# Reading the interface between a minibinder and RlpA

The target is the endolytic peptidoglycan transglycosylase RlpA from Alphaproteobacteria: MNFKIRMAMLAVATTGLFSITAMEAQAARCGGASWYALTSRTASGERMNPAGLTAAHKTLPLGTKVKVTNQRNGKSLVVRINDRGPFIKGRVLDLSKGAAQRLGFVGAGHTNVCFTPL

The starting design is an 85-residue minibinder: QEPFDEDEAYEELKKMSVEERRALAEELKREAENGPDPSVALLMAAKALMMVSQETGEEVEFTDEEALEFMRLRAERGGEYPGLQ

A model of the two together, with the target as the first chain:
């Protein structure tokens, strides 16, 4: 397989395929996740329900549903964004306890996840 | 004097403008460093900034120290798993 042929094929494909490939890579949002159960008011104004299926995110609109996949075990779950945070670098979601139970990482306390807004 | 009432404080924050919340949050961050109730001050600063973020689309700006302390505050008040004890 010739390296120069691969470079030429990549250059030909960049006008259309490059945009699609880049969007696919950027559509996956991945990073650390933990969970919390403090029953205070969330950023949406509702009271945190530990048994609920919710999450905190820094900037996604409140009410947004996201599909979360636990990278350690492959489990997935849809949750609703109702809070802000986490503010720790490298973390992308803080989940309700109920969501973390469904995703299988309560005992570990944290995991790596990828998620996609729906 | 009176116990801190999170629900009452939250309702007061809702009455403020974006600019009032920003100003209050900066004052509360300073109180979190040197004031009589650092944990409550940081909690209130966080909530004010979350409301600003909700209205403006801006991210909440915390230093690394503030972010760690806010995380500890959440854990202290109920922990990651309060039912395990």
């Amino acid at each position: 397989m010739n390296f120069k042929i691969r470079m030429a094929m990549l250059a030909v494909a960049t006008t259309g395929l490059f945009s699609i490939t880049a969007m696919e890579a950027q559509a996956a949002r991945c990073g650390g996740a933990s969970w919390y159960a403090l029953t205070s008011r969330t950023a949406s104004g509702e009271r945190m329900n530990p048994a609920g299926l919710t999450a905190a995110h820094k900037t996604l609109p409140l009410g947004t549903k996201v599909k979360v996949t636990n990278q350690r075990n492959g489990k997935s779950l849809v949750v609703r964004i109702n809070d802000r945070g986490p503010f720790i670098k490298g973390r992308v979601l803080d989940l309700s306890k109920g969501a973390a139970q469904r995703l299988g990482f309560v005992g570990a306390g944290h995991t790596n996840v990828c998620f996609t807004p729906l | 004097q009176e116990p801190f009432d999170e629900d009452e404080a939250y309702e007061e924050l809702k009455k403020m403008s974006v600019e009032e919340r920003r100003a209050l949050a900066e004052e509360l961050k300073r109180e979190a460093e040197n004031g009589p109730d650092p944990s409550v001050a940081l909690l209130m600063a966080a909530k004010a900034l979350m409301m600003v973020s909700q209205e403006t689309g801006e991210e909440v700006e915390f230093t690394d120290e503030e972010a760690l302390e806010f995380m500890r505050l959440r854990a202290e008040r109920g922990g990651e798993y309060p039912g395990l004890q």

The site lies mostly on the target's loops. Target F87 and I88 form a hydrophobic patch, which meets the binder's helix 4 and the loop before it. Target R41 and R47 face helix 1, target A43, L62 and R84 face helix 3, and target W35 meets the binder's tail.

Every structure and every effect on binding here is a computational prediction, not a measurement. Each variant is made from the running best, initially the starting design.

## The hydrophobic patch and its charged flanks

Problem. Binder F62, in a loop, rests against target F87. How does F to I at position 62 compare with the running best?

Solution. It is predicted to bind far more weakly, with no reliable placement on the target. Short, branched isoleucine probably cannot reach across the target's ring.

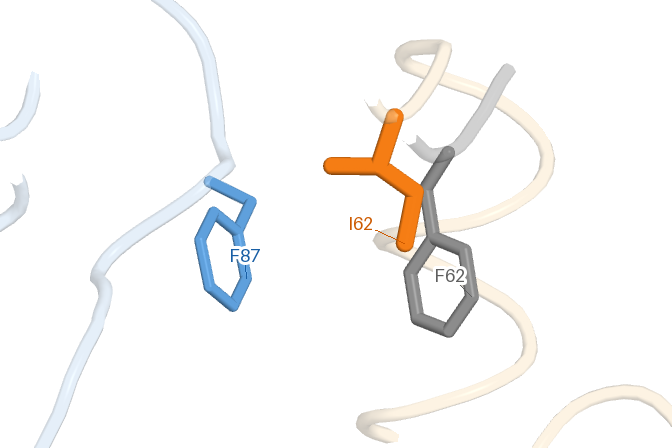
F to I at position 62 beside target F87, with the old side chain gray, the new one orange and the target blue. Throughout, dashed lines are the polar contacts of just the one model drawn; the text goes by what most predictions agree on, which may be fewer bonds.

Problem. Binder D7 forms salt bridges with target R41 and R47. Binder R74 pairs with target D83 and D94 and also contacts Y36 and the R84 backbone. What should we expect from D to H at position 7 with R to F at position 74?

Solution. Binding is likely much impaired, and no convincing complex emerges. Lost charge pairing is a plausible cause, at either position or both.

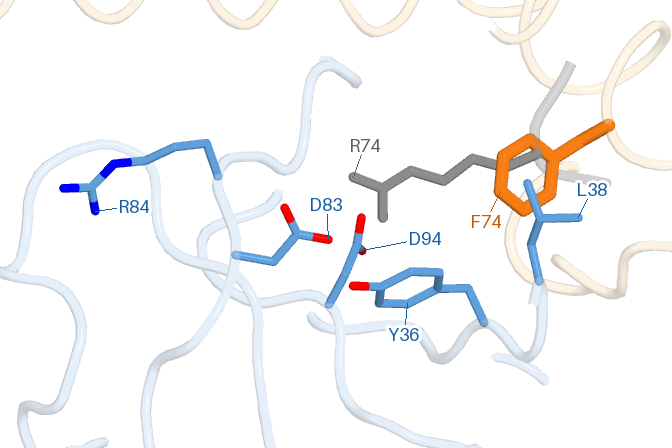
R to F at position 74 among target Y36, D83, R84 and D94.

Problem. Binder D64 pairs with target K89, and binder Y81 leans on target W35. Would D to W at position 64 with Y to K at position 81 outcompete the running best?

Solution. No, it is predicted to lose badly, and its placement is uncertain. Giving up the salt bridge or the aromatic contact could be responsible.

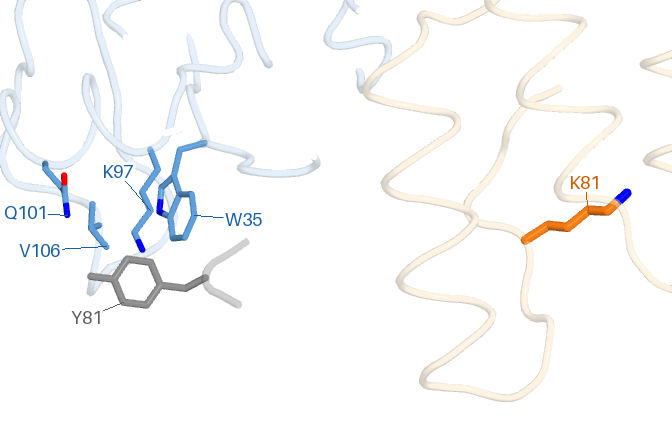
Y to K at position 81, overlaid on the earlier pose near target W35 and K97.

Problem. Binder F70, on helix 4, also touches target F87. How does F to D at position 70 fare?

Solution. Modelled binding is far weaker, with no dependable pose. A carboxylate is costly to strip of water and probably suits this hydrophobic patch poorly.

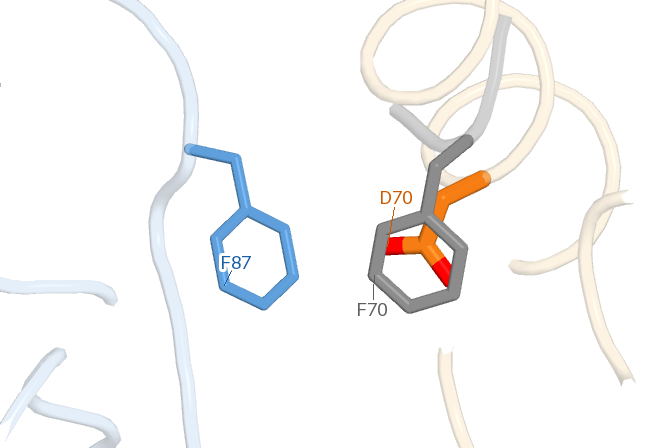
F to D at position 70, overlaid on the earlier pose beside target F87.

Problem. Return to binder D7, paired with target R41 and R47, and binder F62, against target F87. What follows from D to T at position 7 with F to M at position 62?

Solution. Predicted binding is comparable, so the running best stands. In a shifted pose, T7 only grazes the arginines while M62 keeps the F87 contact. Flexible methionine apparently reaches where isoleucine cannot, and the D7 salt bridges look dispensable here.

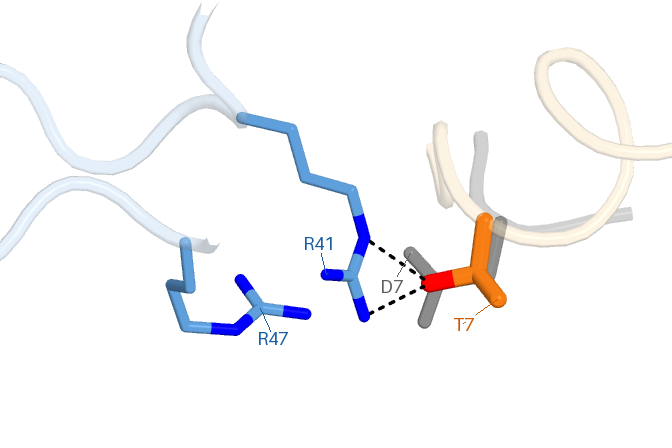
D to T at position 7 near target R41 and R47, with the old binder overlaid on the new pose.

Problem. Binder E59, in a loop, lies against target T59. Would E to I at position 59 outcompete the running best?

Solution. Plausibly not; they are predicted to be evenly matched, and the mutation is set aside. The pose shifts, but I59 still meets the threonine, suggesting that this contact needs no charge.

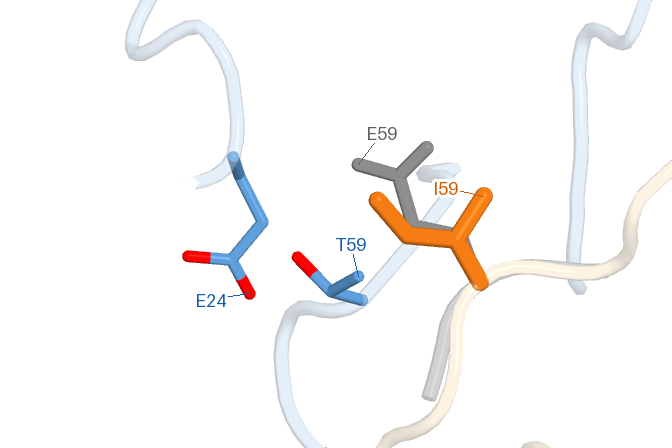
E to I at position 59 near target E24 and T59, with the old binder overlaid on the new pose.

## Helix 3 and the surrounding contacts

Problem. Binder M50, on helix 3, nestles against target A43, R84 and F87. How does M to F at position 50 compare?

Solution. It is predicted to bind more tightly and becomes the running best. The pose adjusts, with F50 against target A43 and R84. A broad, rigid ring may fill this space better than methionine.

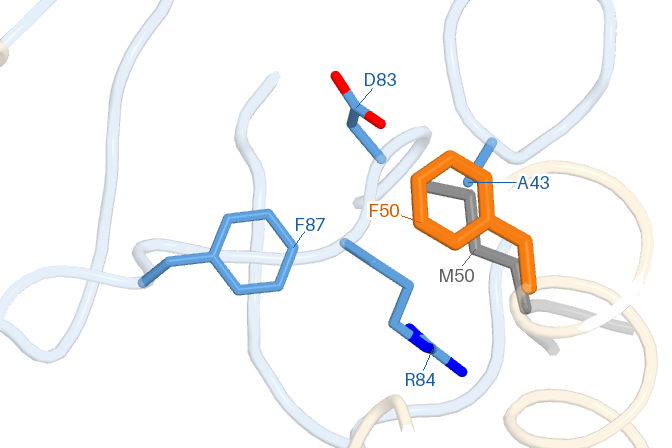
M to F at position 50 near target A43, R84 and F87, with the old binder overlaid on the new pose.

Problem. Binder P82, in the tail, touches target W35. What should we expect from P to A at position 82?

Solution. Binding is likely comparable, and the running best stays. Alanine keeps the contact, so proline's ring seems unnecessary.

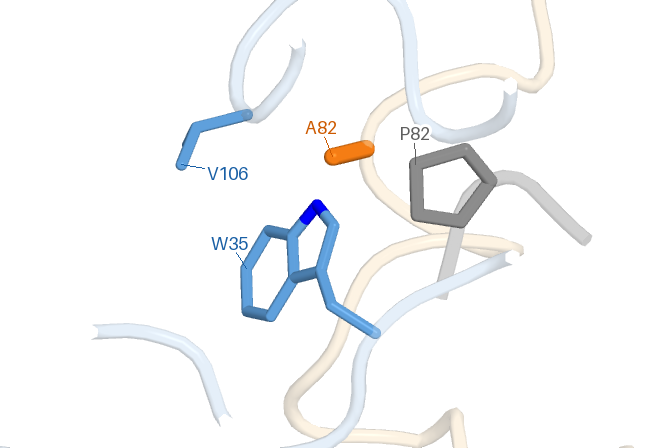
P to A at position 82 near target W35 and V106, with the old binder overlaid on the new pose.

Problem. Binder D7 now pairs with target R41, while binder F50 meets target A43 and R84. Would D to P at position 7 with F to A at position 50 outcompete the running best?

Solution. No, it is expected to lose heavily, with no credible docking. Alanine probably leaves a gap, and proline may distort helix 1; we cannot separate their effects.

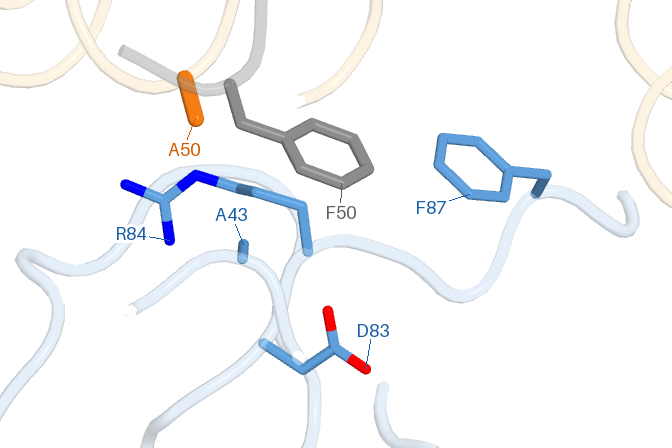
F to A at position 50, overlaid on the earlier pose near target A43, R84 and F87.

Problem. Binder Y10 covers target G45, and binder M71 spans target F87 and I88. How does Y to T at position 10 with M to I at position 71 fare?

Solution. Computed binding is weaker. T10 has no lasting contact, and I71 only brushes target I88. Both branched replacements seem to lack the necessary reach.

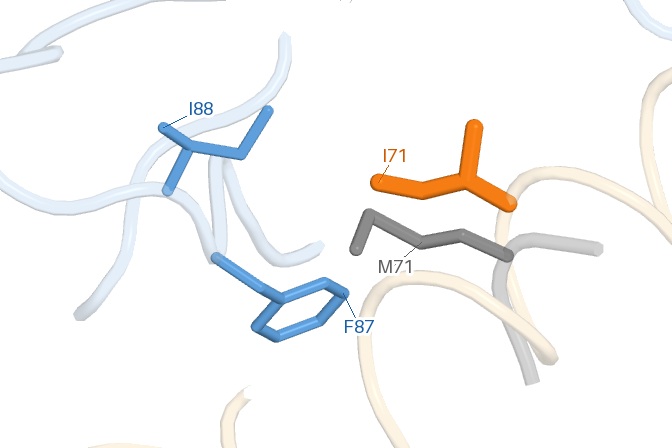
M to I at position 71 beside target F87 and I88.

Problem. Binder Q54 touches target L62. Binder R74 touches target L38, hydrogen-bonds to S40 and pairs with D83. What follows from Q to M at position 54 with R to E at position 74?

Solution. Binding is likely impaired. In a shifted pose, M54 meets target L62 and R84, but E74 merely skims target L38 and S40. Placing an acid near target D83 is the likelier culprit, though it is not tested alone.

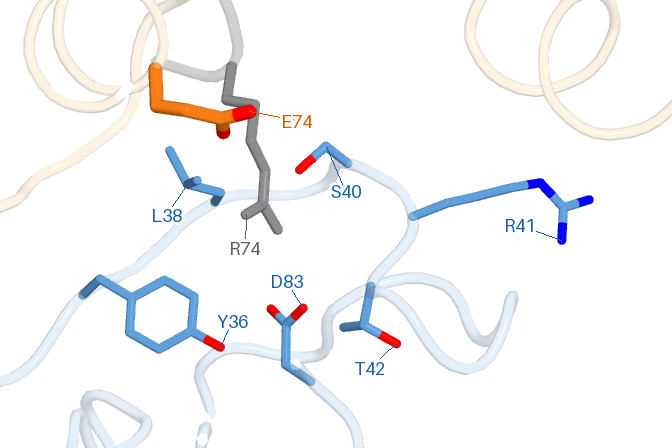
R to E at position 74 near target L38, S40 and D83.

Problem. Binder E33, on helix 2, has no persistent target contact, and binder K47, on helix 3, now only grazes target R41. Would E to R at position 33 with K to Y at position 47 outcompete the running best?

Solution. Yes, by a wide predicted margin, and both mutations carry forward. Y47 lies against target R41, while R33 still finds no steady partner. Replacing a positive charge beside arginine with an aromatic face plausibly helps, although an indirect contribution from R33 remains possible.

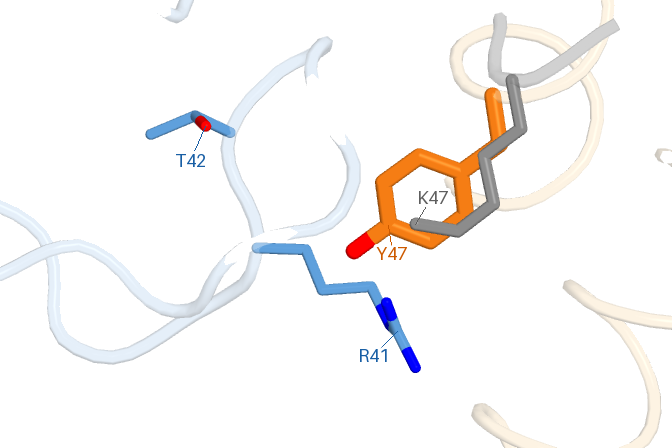
K to Y at position 47 beside target R41 and T42.

## The tail along target W35

Problem. Binder F70 touches target F87. Binder E80 rests on target W35, pairs with K97 and bonds backbone to backbone with A37. How does F to Y at position 70 with E to K at position 80 compare?

Solution. It is predicted to bind far more weakly, without a settled pose. Lysine may repel target K97, and the added hydroxyl may fit the hydrophobic patch poorly.

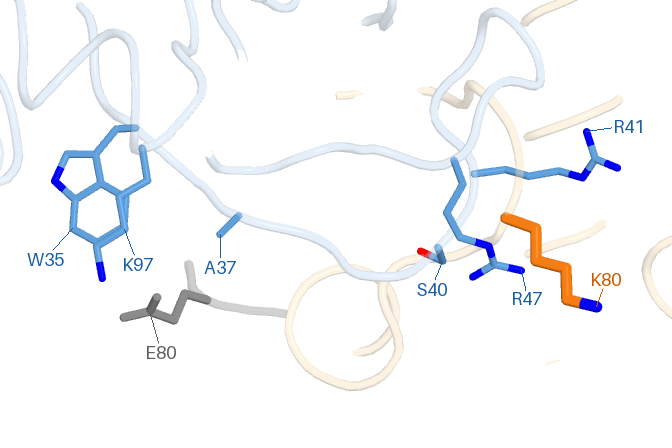
E to K at position 80, overlaid on the earlier pose near target W35, A37 and K97.

Problem. Binder E6 currently has no stable contact, while binder E80 engages target W35, A37 and K97. What should we expect from E to L at position 6 with E to Q at position 80?

Solution. Binding is likely much impaired, with no trustworthy placement. Glutamine keeps roughly glutamate's shape without its charge, which points to the K97 salt bridge, though L6 may contribute.

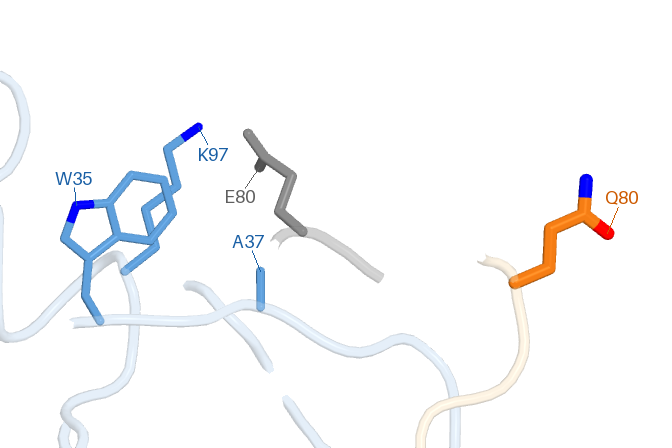
E to Q at position 80, overlaid on the earlier pose near target W35, A37 and K97.

Problem. Binder Y10 lies over target R41 and G45, hydrogen-bonding to the latter's backbone, and binder E80 holds the same partners. Would Y to D at position 10 with E to L at position 80 outcompete the running best?

Solution. No, it is predicted to fall far behind, and no clear complex forms. Losing the acid at 80 is again a suspect, as is losing the ring at 10.

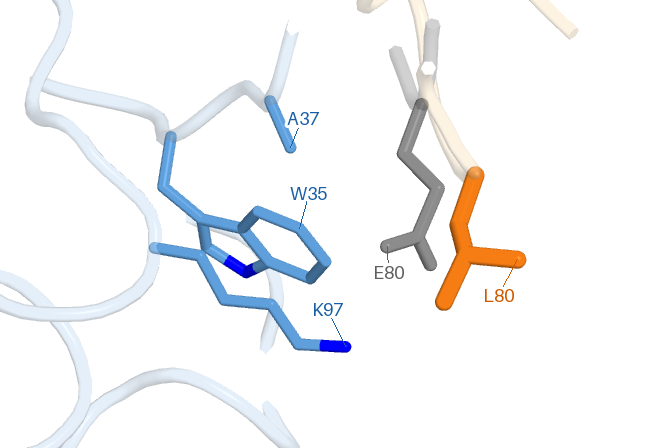
E to L at position 80, overlaid on the earlier pose near target W35, A37 and K97.

Problem. Binder Q54 touches target L62 and hydrogen-bonds to its backbone and to target R84. Binder P82 meets target W35. How does Q to V at position 54 with P to Y at position 82 fare?

Solution. Modelled binding is tighter, making this the running best. V54 keeps the L62 contact, while Y82 touches target W35 and G109 and bonds backbone to backbone with W35. Elsewhere, binder E6 regains its contacts. Tyrosine's larger surface and its backbone NH, which proline lacks, may explain the gain, but neither mutation is isolated.

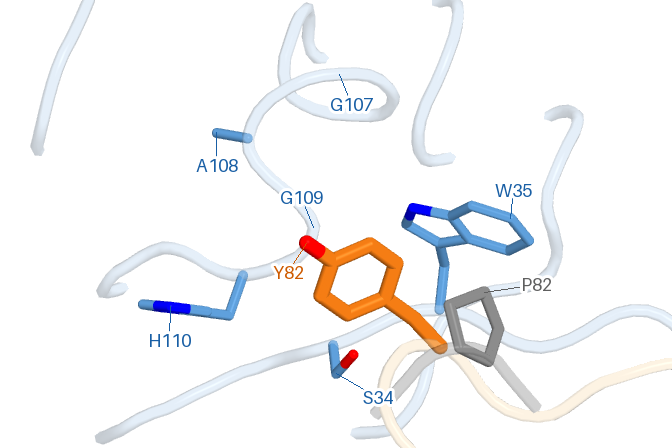
P to Y at position 82 near target W35 and G109, with the old binder overlaid on the new pose.

## Around the target's arginines

Problem. Binder S53 hydrogen-bonds to target R84, and binder R74 contacts target L38, D83 and the R41 backbone. What follows from S to L at position 53 with R to F at position 74?

Solution. Predicted binding is severely impaired, and the pose is unresolved. Neither new side chain can make those polar contacts, and leucine may also crowd target R84.

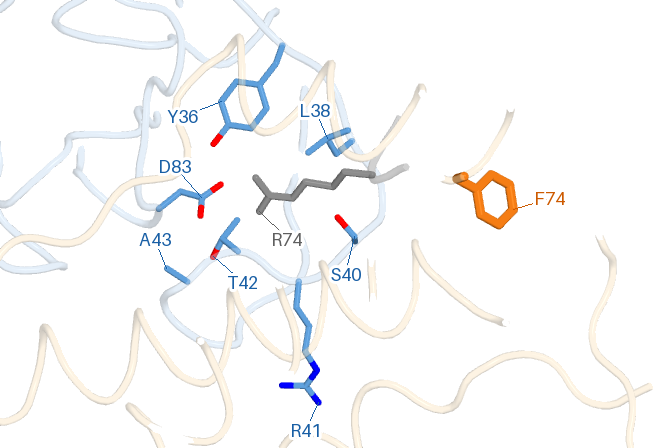
R to F at position 74, overlaid on the earlier pose near target L38, R41 and D83.

Problem. Binder E6 now touches target S40, bonds to the R41 backbone and pairs with R47. Would E to Y at position 6 outcompete the running best?

Solution. Plausibly not; the prediction is about even, so E6 stays. Y6 makes no sustained contact. The glutamate's interactions may be worth little, perhaps because water competes for them.

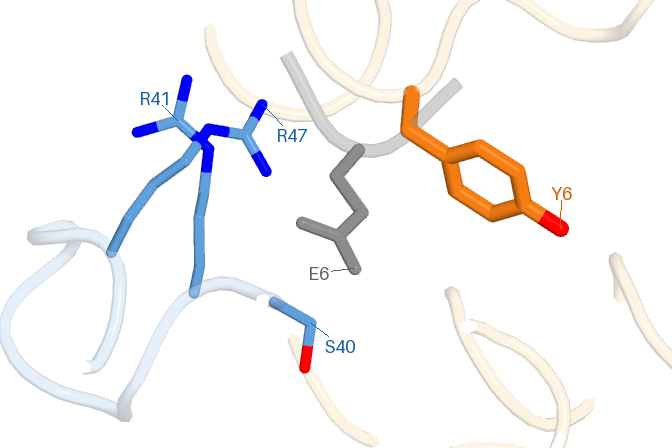
E to Y at position 6 near target S40, R41 and R47.

Problem. Binder Y10 covers target R41 and G45, and binder V54 meets target L62. How does Y to E at position 10 with V to L at position 54 compare?

Solution. It is expected to bind far more weakly and is set aside. E10 gains a salt bridge with target R41 and L54 still meets target L62, but binder S53 and V60 lose their packing against target R84, and binder M71 leaves target F87. A charge pair may be a poor substitute for the ring, or leucine may disturb its neighbours.

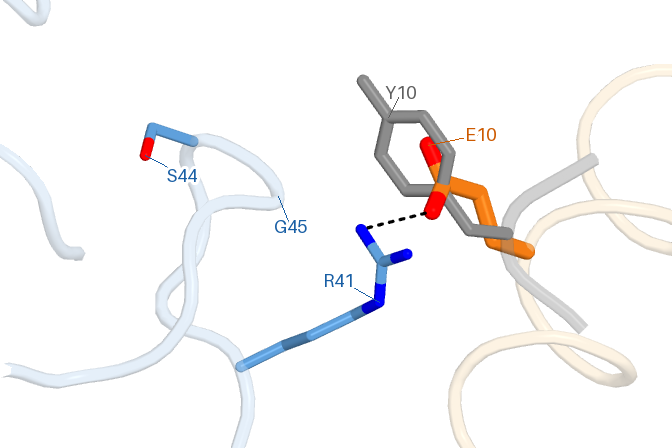
Y to E at position 10 near target R41, S44 and G45.

## The interface as a whole

The overall best carries E to R at position 33, K to Y at 47, M to F at 50, Q to V at 54 and P to Y at 82. Its interface is confidently modelled, and it is predicted to bind far better than the start.

Its sequence is: QEPFDEDEAYEELKKMSVEERRALAEELKREARNGPDPSVALLMAAYALFMVSVETGEEVEFTDEEALEFMRLRAERGGEYYGLQ

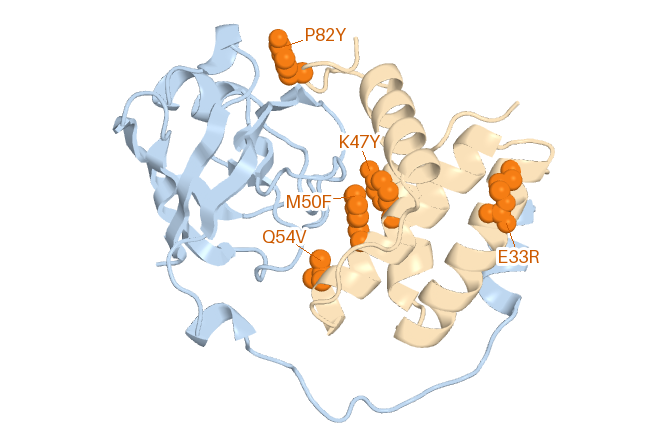
The final complex, with the target pale blue, the binder pale orange and side chains that differ from the start as orange spheres.

What does this target want? The predictions favor large hydrophobic side chains around its F87, I88 and A43: phenylalanine at binder positions 50 and 70, phenylalanine or perhaps methionine at 62, and probably methionine at 71.

On evidence from paired mutations, they also favor binder tyrosines at 10 and 47 against target R41, and tyrosine at 82 along target W35 together with valine at 54 against target L62. The charges that seem worth keeping are binder R74, facing target D83, and binder E80, facing target K97. Binder positions 6 and 59 look more forgiving, and 7 tolerates threonine.

The predictions discourage putting charge into the hydrophobic patch, shortening the side chains that reach it, and neutralizing or reversing the charges at binder positions 74 and 80.